# Editing an antibody Fv against a gammaproteobacterial transcriptional regulator

The target is a transcriptional regulator from Gammaproteobacteria: MKARIGIMSNALVQKYMLAIASGKYHREADEPKIWFVSINALGQILNPENIALLRLMTKHQPETISELAALSNRQLSNLSVTLQTLNGHGFVELIKTGRKVKPKALYTDFEIIVDSAFEARINAA

The starting Fv, with heavy (H:) and light (L:) chains each numbered sequentially, is: VH: QVQLVQSGAEVKKPGASVKVSCKASGYTSAKDESHWVRQAPGQGLEWMGRILPRVGFTKYAPRLQDRVTMTRDTSTSTVYMELSSLRSEDTAVYYCARTDDNEKDPVVYIAYWGQGTTVTVSS VL: DVVMTQSPLSLPVTLGQPASISCKSSQSLVNGNGHNLLNWFQQRPGQSPRRLIYKASTRASGVPDRFSGSGSGTDFTLKISRVEAEDVGVYYCMQSIETPWTFGQGTRLEIK

Predicted structure:
């Protein structure tokens, strides 16, 4: 599963989101649904360690966050924070089953899109 | 190469328990999964559950979860499957099976099978 | 639970001729990466199962190239291009997309 990630300034992202919310702009099917204000901001979230974590989740399909901690050799408290961050950006789903939480990676591969023509269209709107 | 050697055949009465061991030799990865599969006489294969040998986390088939317990001894590279409240329909060959964590392969698959352990449940 | 259905259940074949076994699942076996989590095992008479194919079409190490797997989604096929005497046994498909892992009923391959 491949995520399409768009890079655009905060001002343009806000303008884009407002245009969608007001009904003045409708997304095309191939437009990114995940947006970051910069490549540096993306790199803080989608670093090599977190990409490896997403791939480990897809391969081994752990049933709980504790199991993922053991498989990834990460401390549970740090892993929980990382998973909440990835969930907030749309990279991970956290599925509650009774008292357990199953972490599920939504993507393992990524396309990073910086599109000046698209930026110009949003800015002119 | 990994070899899986299981404990010997067992004859049990209904209501008893059986504990089958499976010792791995050769190189194994911390992420390898140990699975148990049984085969009743003349029948197909039934998955019973799995354990992660290094850390002890388990997942059991819902049909068996109230009667099956999987454990391990990391010092001897041995996993155990215990089935309680035995019935005649539990008569089967019990196999251990193990995955091989190949970091280049994006999926988990069963790579090795033990020789099987015959458990006979009769009054 | 995912139901796995094999056909035929009995497959008599003449030595040197091809054989084909079908396996169908009650739901898609495609994982989040686009891989089909369908496995094939061979069980020779009196022996433990052994791996043949995983990811629907990837031949396991040490498996002769006369064995091939194909299919995607819910429909899968195991083919033996030229059946040899040592191929006698029961062949099982198994899905590994979700627990409990489930097997087809098995296909008994026999030499005519």
């Amino acid at each position: 599963m491949k995520a399409r990630i768009g890079i655009m300034s905060n001002a343009l992202v806000q303008k884009y989101m407002l245009a969608i919310a007001s009904g003045k702009y409708h997304r095309e099917a191939d437009e990114p649904k995940i947006w970051f204000v910069s490549i540096n901001a993306l790199g803080q979230i989608l670093n090599p360690e977190n990409i490896a974590l997403l791939r480990l989740m897809t391969k081994h399909q752990p049933e709980t966050i504790s199991e993922l901690a053991a498989l990834s050799n990460r401390q549970l408290s740090n892993l929980s924070v990382t998973l909440q961050t990835l969930n907030g950006h749309g990279f991970v789903e956290l599925i509650k089953t009774g008292r357990k939480v199953k972490p599920k990676a939504l993507y393992t591969d990524f396309e990073i899109i910086v599109d000046s023509a698209f930026e110009a269209r949003i800015n002119a709107a | 190469q990994v070899q899986l050697v299981q404990s010997g055949a067992e004859v049990k009465k209904p209501g008893a328990s059986v504990k089958v061991s499976c010792k791995a030799s050769g190189y194994t990865s911390a992420k390898d999964e140990s699975h148990w599969v049984r085969q009743a006489p003349g029948q197909g294969l039934e998955w019973m559950g799995r354990i992660l040998p290094r850390v002890g986390f388990t997942k059991y088939a819902p049909r068996l979860q109230d009667r099956v317990t999987m454990t391990r001894d990391t010092s001897t590279s041995t996993v155990y499957m215990e089935l309680s409240s035995l019935r005649s329909e539990d008569t089967a060959v019990y196999y251990c099976a193990r995955t091989d964590d190949n970091e280049k392969d994006p999926v988990v698959y069963i790579a090795y099978w033990g020789q099987g352990t015959t458990v006979t449940v009769s009054s | 639970d995912v139901v796995m259905t094999q056909s035929p259940l009995s497959l008599p074949v003449t030595l040197g001729q091809p054989a084909s076994i079908s396996c169908k699942s009650s739901q898609s076996l495609v994982n989040g990466n686009g891989h089909n989590l369908l496995n094939w095992f061979q069980q020779r008479p009196g022996q433990s199962p052994r791996r043949l194919i995983y990811k629907a079409s990837t031949r396991a190490s040490g498996v002769p190239d006369r064995f091939s797997g194909s299919g995607s989604g819910t429909d899968f096929t195991l083919k033996i291009s030229r059946v040899e005497a040592e191929d006698v046994g029961v062949y099982y498909c198994m899905q590994s997309i979700e627990t409990p892992w489930t097997f087809g009923q098995g296909t008994r391959l026999e030499i005519k």

All structures and effects on binding described here are computed predictions, not measurements.

## H:p.Asn102Asp

The first mutant carries H:p.Asn102Asp in CDR-H3, an edit predicted to be harmful. In the starting design, the backbone of H:Asn102 hydrogen-bonds to target Lys59. The mutant cannot be placed reliably on the target, so there are no new contacts to compare. One possibility is that another negative charge unsettles a loop that already holds H:Asp101, H:Glu103 and H:Asp105. The starting design remains the baseline.

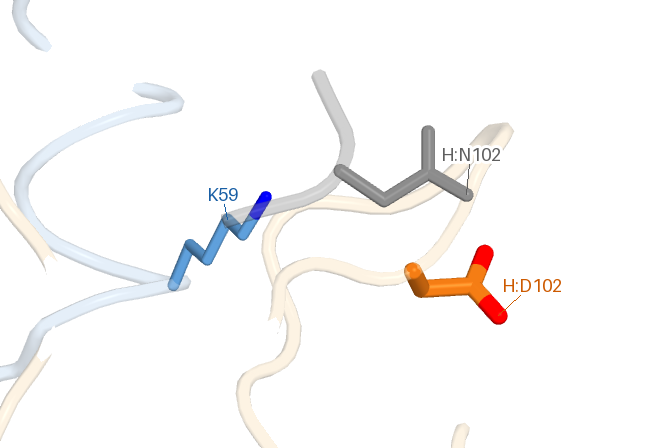
H:p.Asn102Asp is overlaid on the earlier pose beside target Lys59, with the old side chain gray, the new one orange and the target residue blue. In every panel, a dashed line is a polar contact in that particular model; only those that persist from model to model count as bonds in the text.

## H:p.Glu33Tyr

With H:p.Glu33Tyr in CDR-H1, the modelled interaction gets stronger. The glutamate only grazes target His60, whereas the tyrosine lies against target His60, Glu67 and Leu71 and hydrogen-bonds to Glu67. It probably helps by filling space and replacing a negative charge near an acidic residue with a hydrogen-bond donor.

Nearby, H:Arg50 gains a salt bridge to target Glu63 and a hydrogen bond to the backbone of target Gln61, and H:Asp101 gains a hydrogen bond to target His60. H:Leu52 loses contact with target Glu67, as does H:Val108 with target His60. This mutant becomes the baseline.

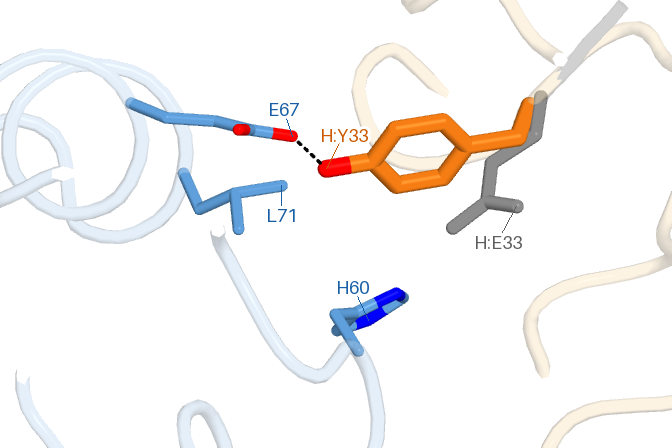
H:p.Glu33Tyr is shown with target His60, Glu67 and Leu71.

## L:p.Gly32Pro

In CDR-L1, L:p.Gly32Pro is predicted to stabilize the complex. Proline preserves glycine's main-chain hydrogen bond with the backbone of target Met1, and its ring adds contact with target Thr58. That packing, perhaps together with a stiffer loop, may explain the gain. Elsewhere, L:Thr99 forms a hydrogen bond to target Glu63, while H:Asp101 loses its bond to target His60. The edit is carried forward.

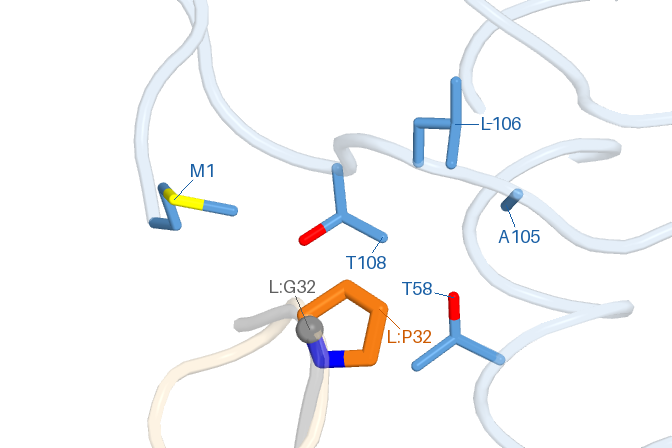
L:p.Gly32Pro appears among target Met1, Thr58, Ala105, Leu106 and Thr108.

## L:p.Asn33Ala

Predicted affinity is higher after L:p.Asn33Ala, at the next position in CDR-L1. Asparagine both touches target Thr108 and hydrogen-bonds to it, while alanine retains only the packing. The contacts alone do not explain the improvement. A polar group must shed water to form a hydrogen bond, and this bond may not repay that cost. Alanine joins the baseline.

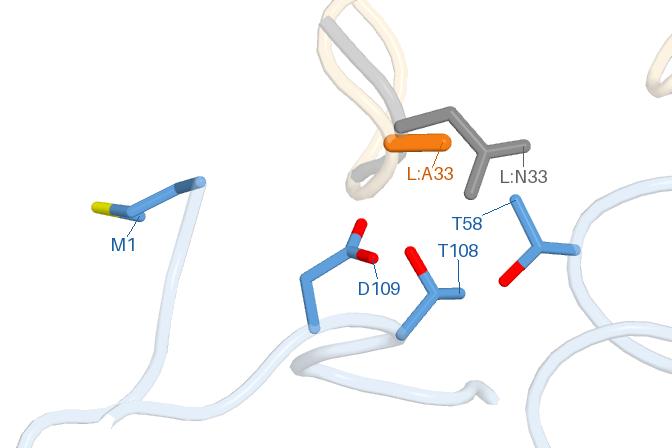
L:p.Asn33Ala is drawn with target Met1, Thr58, Thr108 and Asp109.

## H:p.Phe57Tyr

The CDR-H2 edit H:p.Phe57Tyr is predicted to be harmless, though it brings no benefit. Either ring rests against the helical target residues Ser66, Glu67 and Ala70. The added hydroxyl finds no new partner, which suggests that the shared aromatic surface does the work. The baseline keeps phenylalanine.

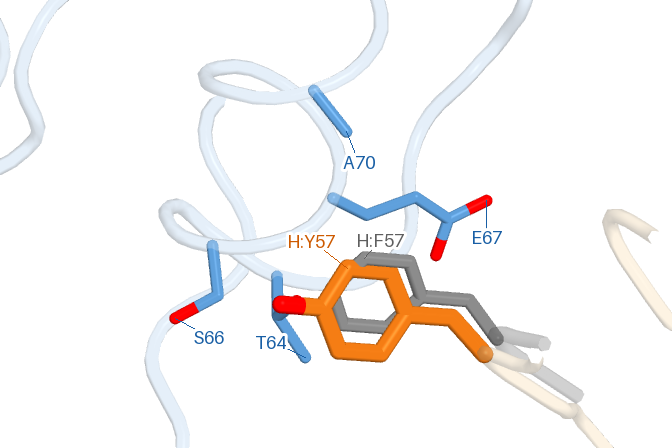
H:p.Phe57Tyr is shown beside target Thr64, Ser66, Glu67 and Ala70.

## H:p.Arg54Asn

H:p.Arg54Asn, also in CDR-H2, leaves predicted affinity about the same. Arginine donates a hydrogen bond to the backbone of target Ala70, whereas asparagine has no consistent contact with the target. The bond therefore seems to contribute little, perhaps because holding a long, flexible side chain in place offsets its value. The edit is not retained.

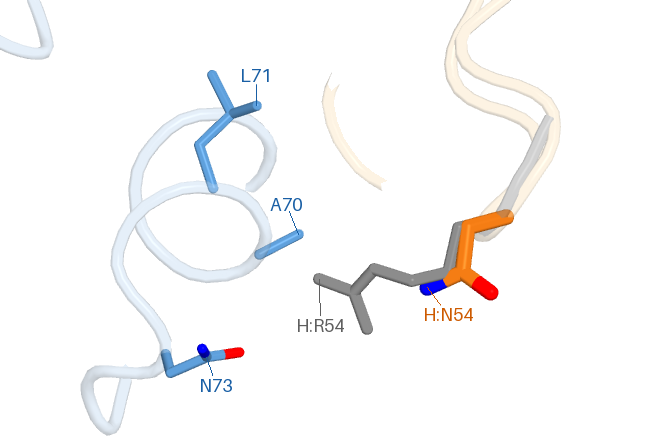
H:p.Arg54Asn appears with target Ala70, Leu71 and Asn73.

## H:p.Val108Thr

The modelled interaction is essentially unchanged by H:p.Val108Thr in CDR-H3. Threonine resembles valine in shape and leans on target Lys59 just as valine does, so a hydroxyl appears tolerable here. H:Asp101 regains its hydrogen bond to target His60, while L:Ala33 loses contact with target Thr108. Valine stays in the baseline.

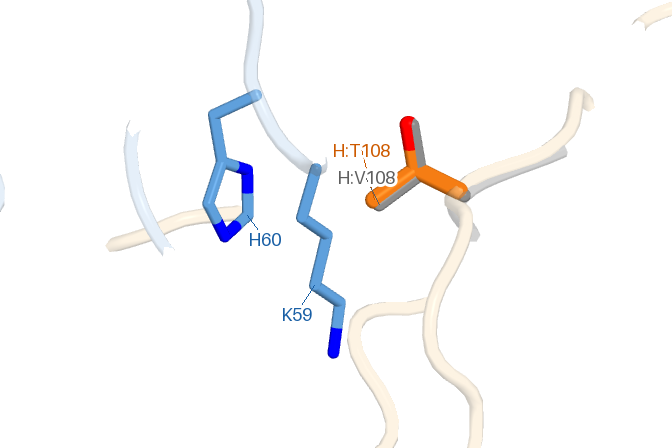
H:p.Val108Thr is drawn beside target Lys59 and His60.

## L:p.Thr99His

In CDR-L3, L:p.Thr99His is predicted neither to stabilize nor to destabilize the complex. Histidine maintains threonine's hydrogen bond to target Glu63 and adds packing against that residue. H:Tyr33 picks up contact with target His60, and H:Arg50 bonds to the backbone of the same histidine. However, H:Arg50 loses its salt bridge to target Glu63, and L:Ala33 no longer meets target Thr108. These gains and losses plausibly cancel, and threonine is kept.

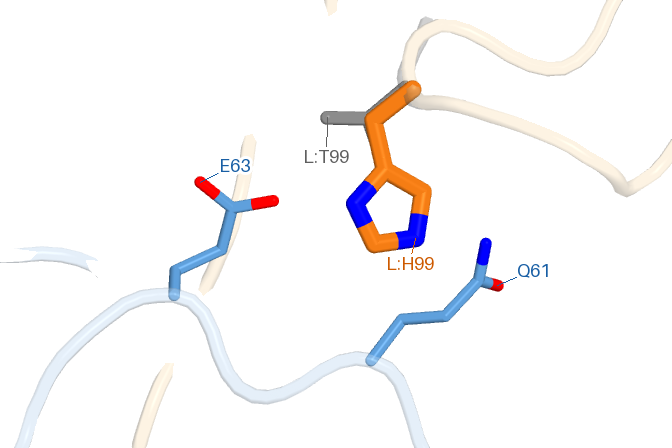
L:p.Thr99His is shown with target Gln61 and Glu63.

## H:p.Val108Ile

Enlarging a CDR-H3 side chain through H:p.Val108Ile is predicted to be harmless, with no clear gain. Isoleucine touches target Lys59, as valine does, and its extra carbon reaches nothing new. Since valine, threonine and isoleucine fare alike, the position seems to accept modest differences in size and polarity among beta-branched residues. The baseline is unchanged.

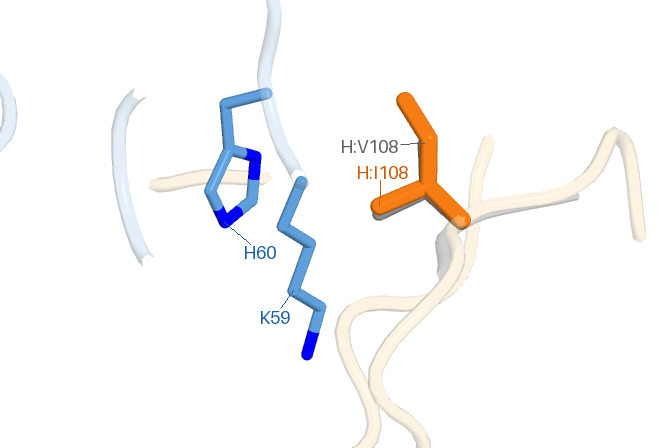
H:p.Val108Ile appears next to target Lys59 and His60.

## H:p.Glu103Arg

H:p.Glu103Arg reverses a charge in CDR-H3, and predicted affinity hardly moves. Both side chains make only glancing contact with target Lys59. A close ion pair should be sensitive to such a reversal, so this position probably faces mostly solvent. Glutamate is retained.

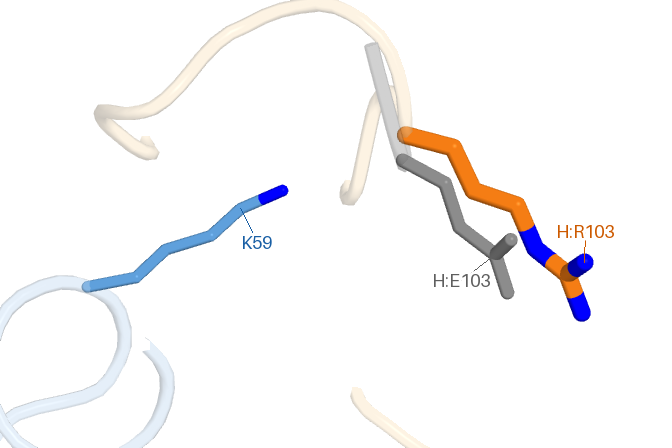
H:p.Glu103Arg is drawn with target Lys59.

## L:p.Pro32Phe

With L:p.Pro32Phe in CDR-L1, the modelled interaction gets much weaker. The backbone hydrogen bond with target Met1 survives, but phenylalanine lies against target Met1 and Lys104 instead of Thr58. L:Asn31 also loses target Thr58, and both H:Lys31 and H:Asp101 lose their packing against target His60. Losses in both chains suggest that the bulky ring disturbs how the whole Fv sits. Proline stays in the baseline.

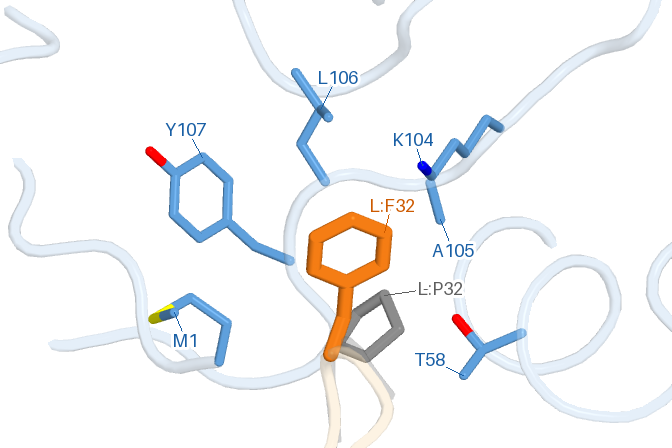
L:p.Pro32Phe is shown among target Met1, Thr58, Lys104, Ala105, Leu106 and Tyr107.

## H:p.Asn102Ser

The mutant carrying H:p.Asn102Ser in CDR-H3 has about the same predicted affinity as the baseline. Serine preserves the hydrogen bond to target Lys59, which comes from the binder's backbone and needs no side-chain amide. The earlier result with aspartate is therefore more likely due to its charge than to the loss of asparagine. Serine is not carried forward.

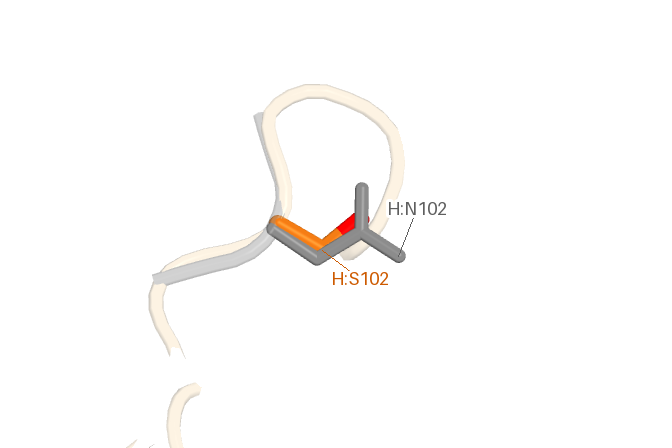
H:p.Asn102Ser is shown in close-up, with no target residue near enough to be drawn.

## H:p.Arg50Asn

H:p.Arg50Asn in CDR-H2 is predicted to destabilize the complex severely. Arginine forms salt bridges with target Glu63 and Glu67 and a hydrogen bond to the backbone of target Gln61. The shorter, neutral asparagine makes no lasting target contact, and the Fv adopts a different pose. Arginine's reach and charge thus appear to anchor the binder on this acidic patch, and the baseline keeps it.

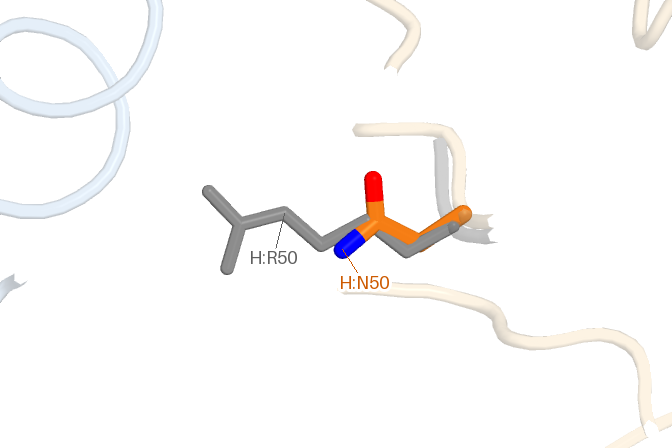
H:p.Arg50Asn is shown with the earlier binder overlaid on the mutant's pose and no target residue near enough to be drawn.

## L:p.Ala33Met

Predicted affinity is lower with L:p.Ala33Met in CDR-L1. Alanine touches only target Thr108, while methionine also reaches target Arg55 and Thr58. The added contacts do not account for the decline, although crowding or the cost of ordering a flexible side chain might. Alanine outperforms both asparagine and methionine, suggesting that a small residue suits this position. The edit is set aside.

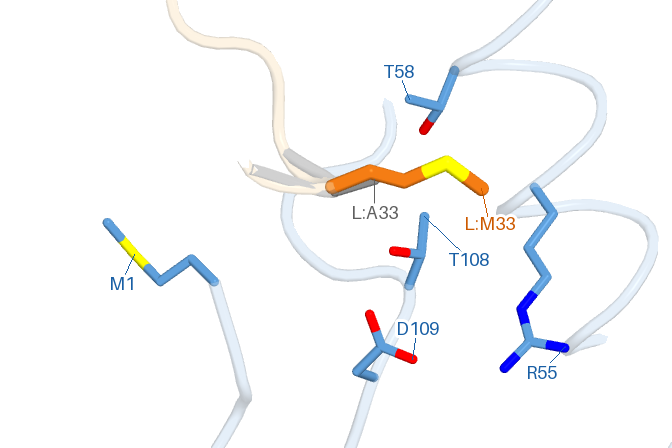
L:p.Ala33Met appears with target Met1, Arg55, Thr58, Thr108 and Asp109.

## H:p.Glu33Tyr, L:p.Gly32Pro and L:p.Asn33Ala together

The best design of the series combines these three edits. Its interface is modelled with confidence, and its predicted affinity is far higher than that of the starting Fv.

Its sequence is: VH: QVQLVQSGAEVKKPGASVKVSCKASGYTSAKDYSHWVRQAPGQGLEWMGRILPRVGFTKYAPRLQDRVTMTRDTSTSTVYMELSSLRSEDTAVYYCARTDDNEKDPVVYIAYWGQGTTVTVSS VL: DVVMTQSPLSLPVTLGQPASISCKSSQSLVNPAGHNLLNWFQQRPGQSPRRLIYKASTRASGVPDRFSGSGSGTDFTLKISRVEAEDVGVYYCMQSIETPWTFGQGTRLEIK

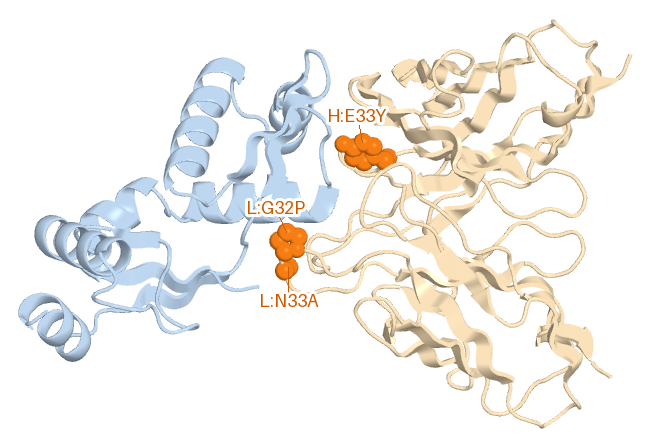
The whole complex shows the target in pale blue, the binder in pale orange and the side chains that differ from the start as orange spheres.

At target Glu63 and Glu67, the predictions favor positive charge and hydrogen-bond donors. H:Arg50 bridges both glutamates, H:Tyr33 packs against and bonds to Glu67, and H:Lys59 and L:Thr99 engage Glu63. The adjoining helical surface of the target, at Ser66, Ala70 and Leu71, is covered by the aromatic H:Phe57 and the aliphatic H:Val55 and H:Leu52.

Target Lys59 takes a salt bridge from H:Asp101, backbone hydrogen bonds from H:Asn102 and H:Asp105, and packing from H:Val108, where similar branched residues serve equally well. Near target Met1, Thr58 and Thr108, the predictions favor compact side chains, specifically L:Pro32 and L:Ala33.

The models argue against bulk at those two light-chain positions, acidic residues in place of H:Tyr33 or H:Asn102, and a short, neutral replacement for H:Arg50. They favor a binder that complements the target's acidic patch while keeping this part of CDR-L1 compact, even when a larger side chain would touch more of the target.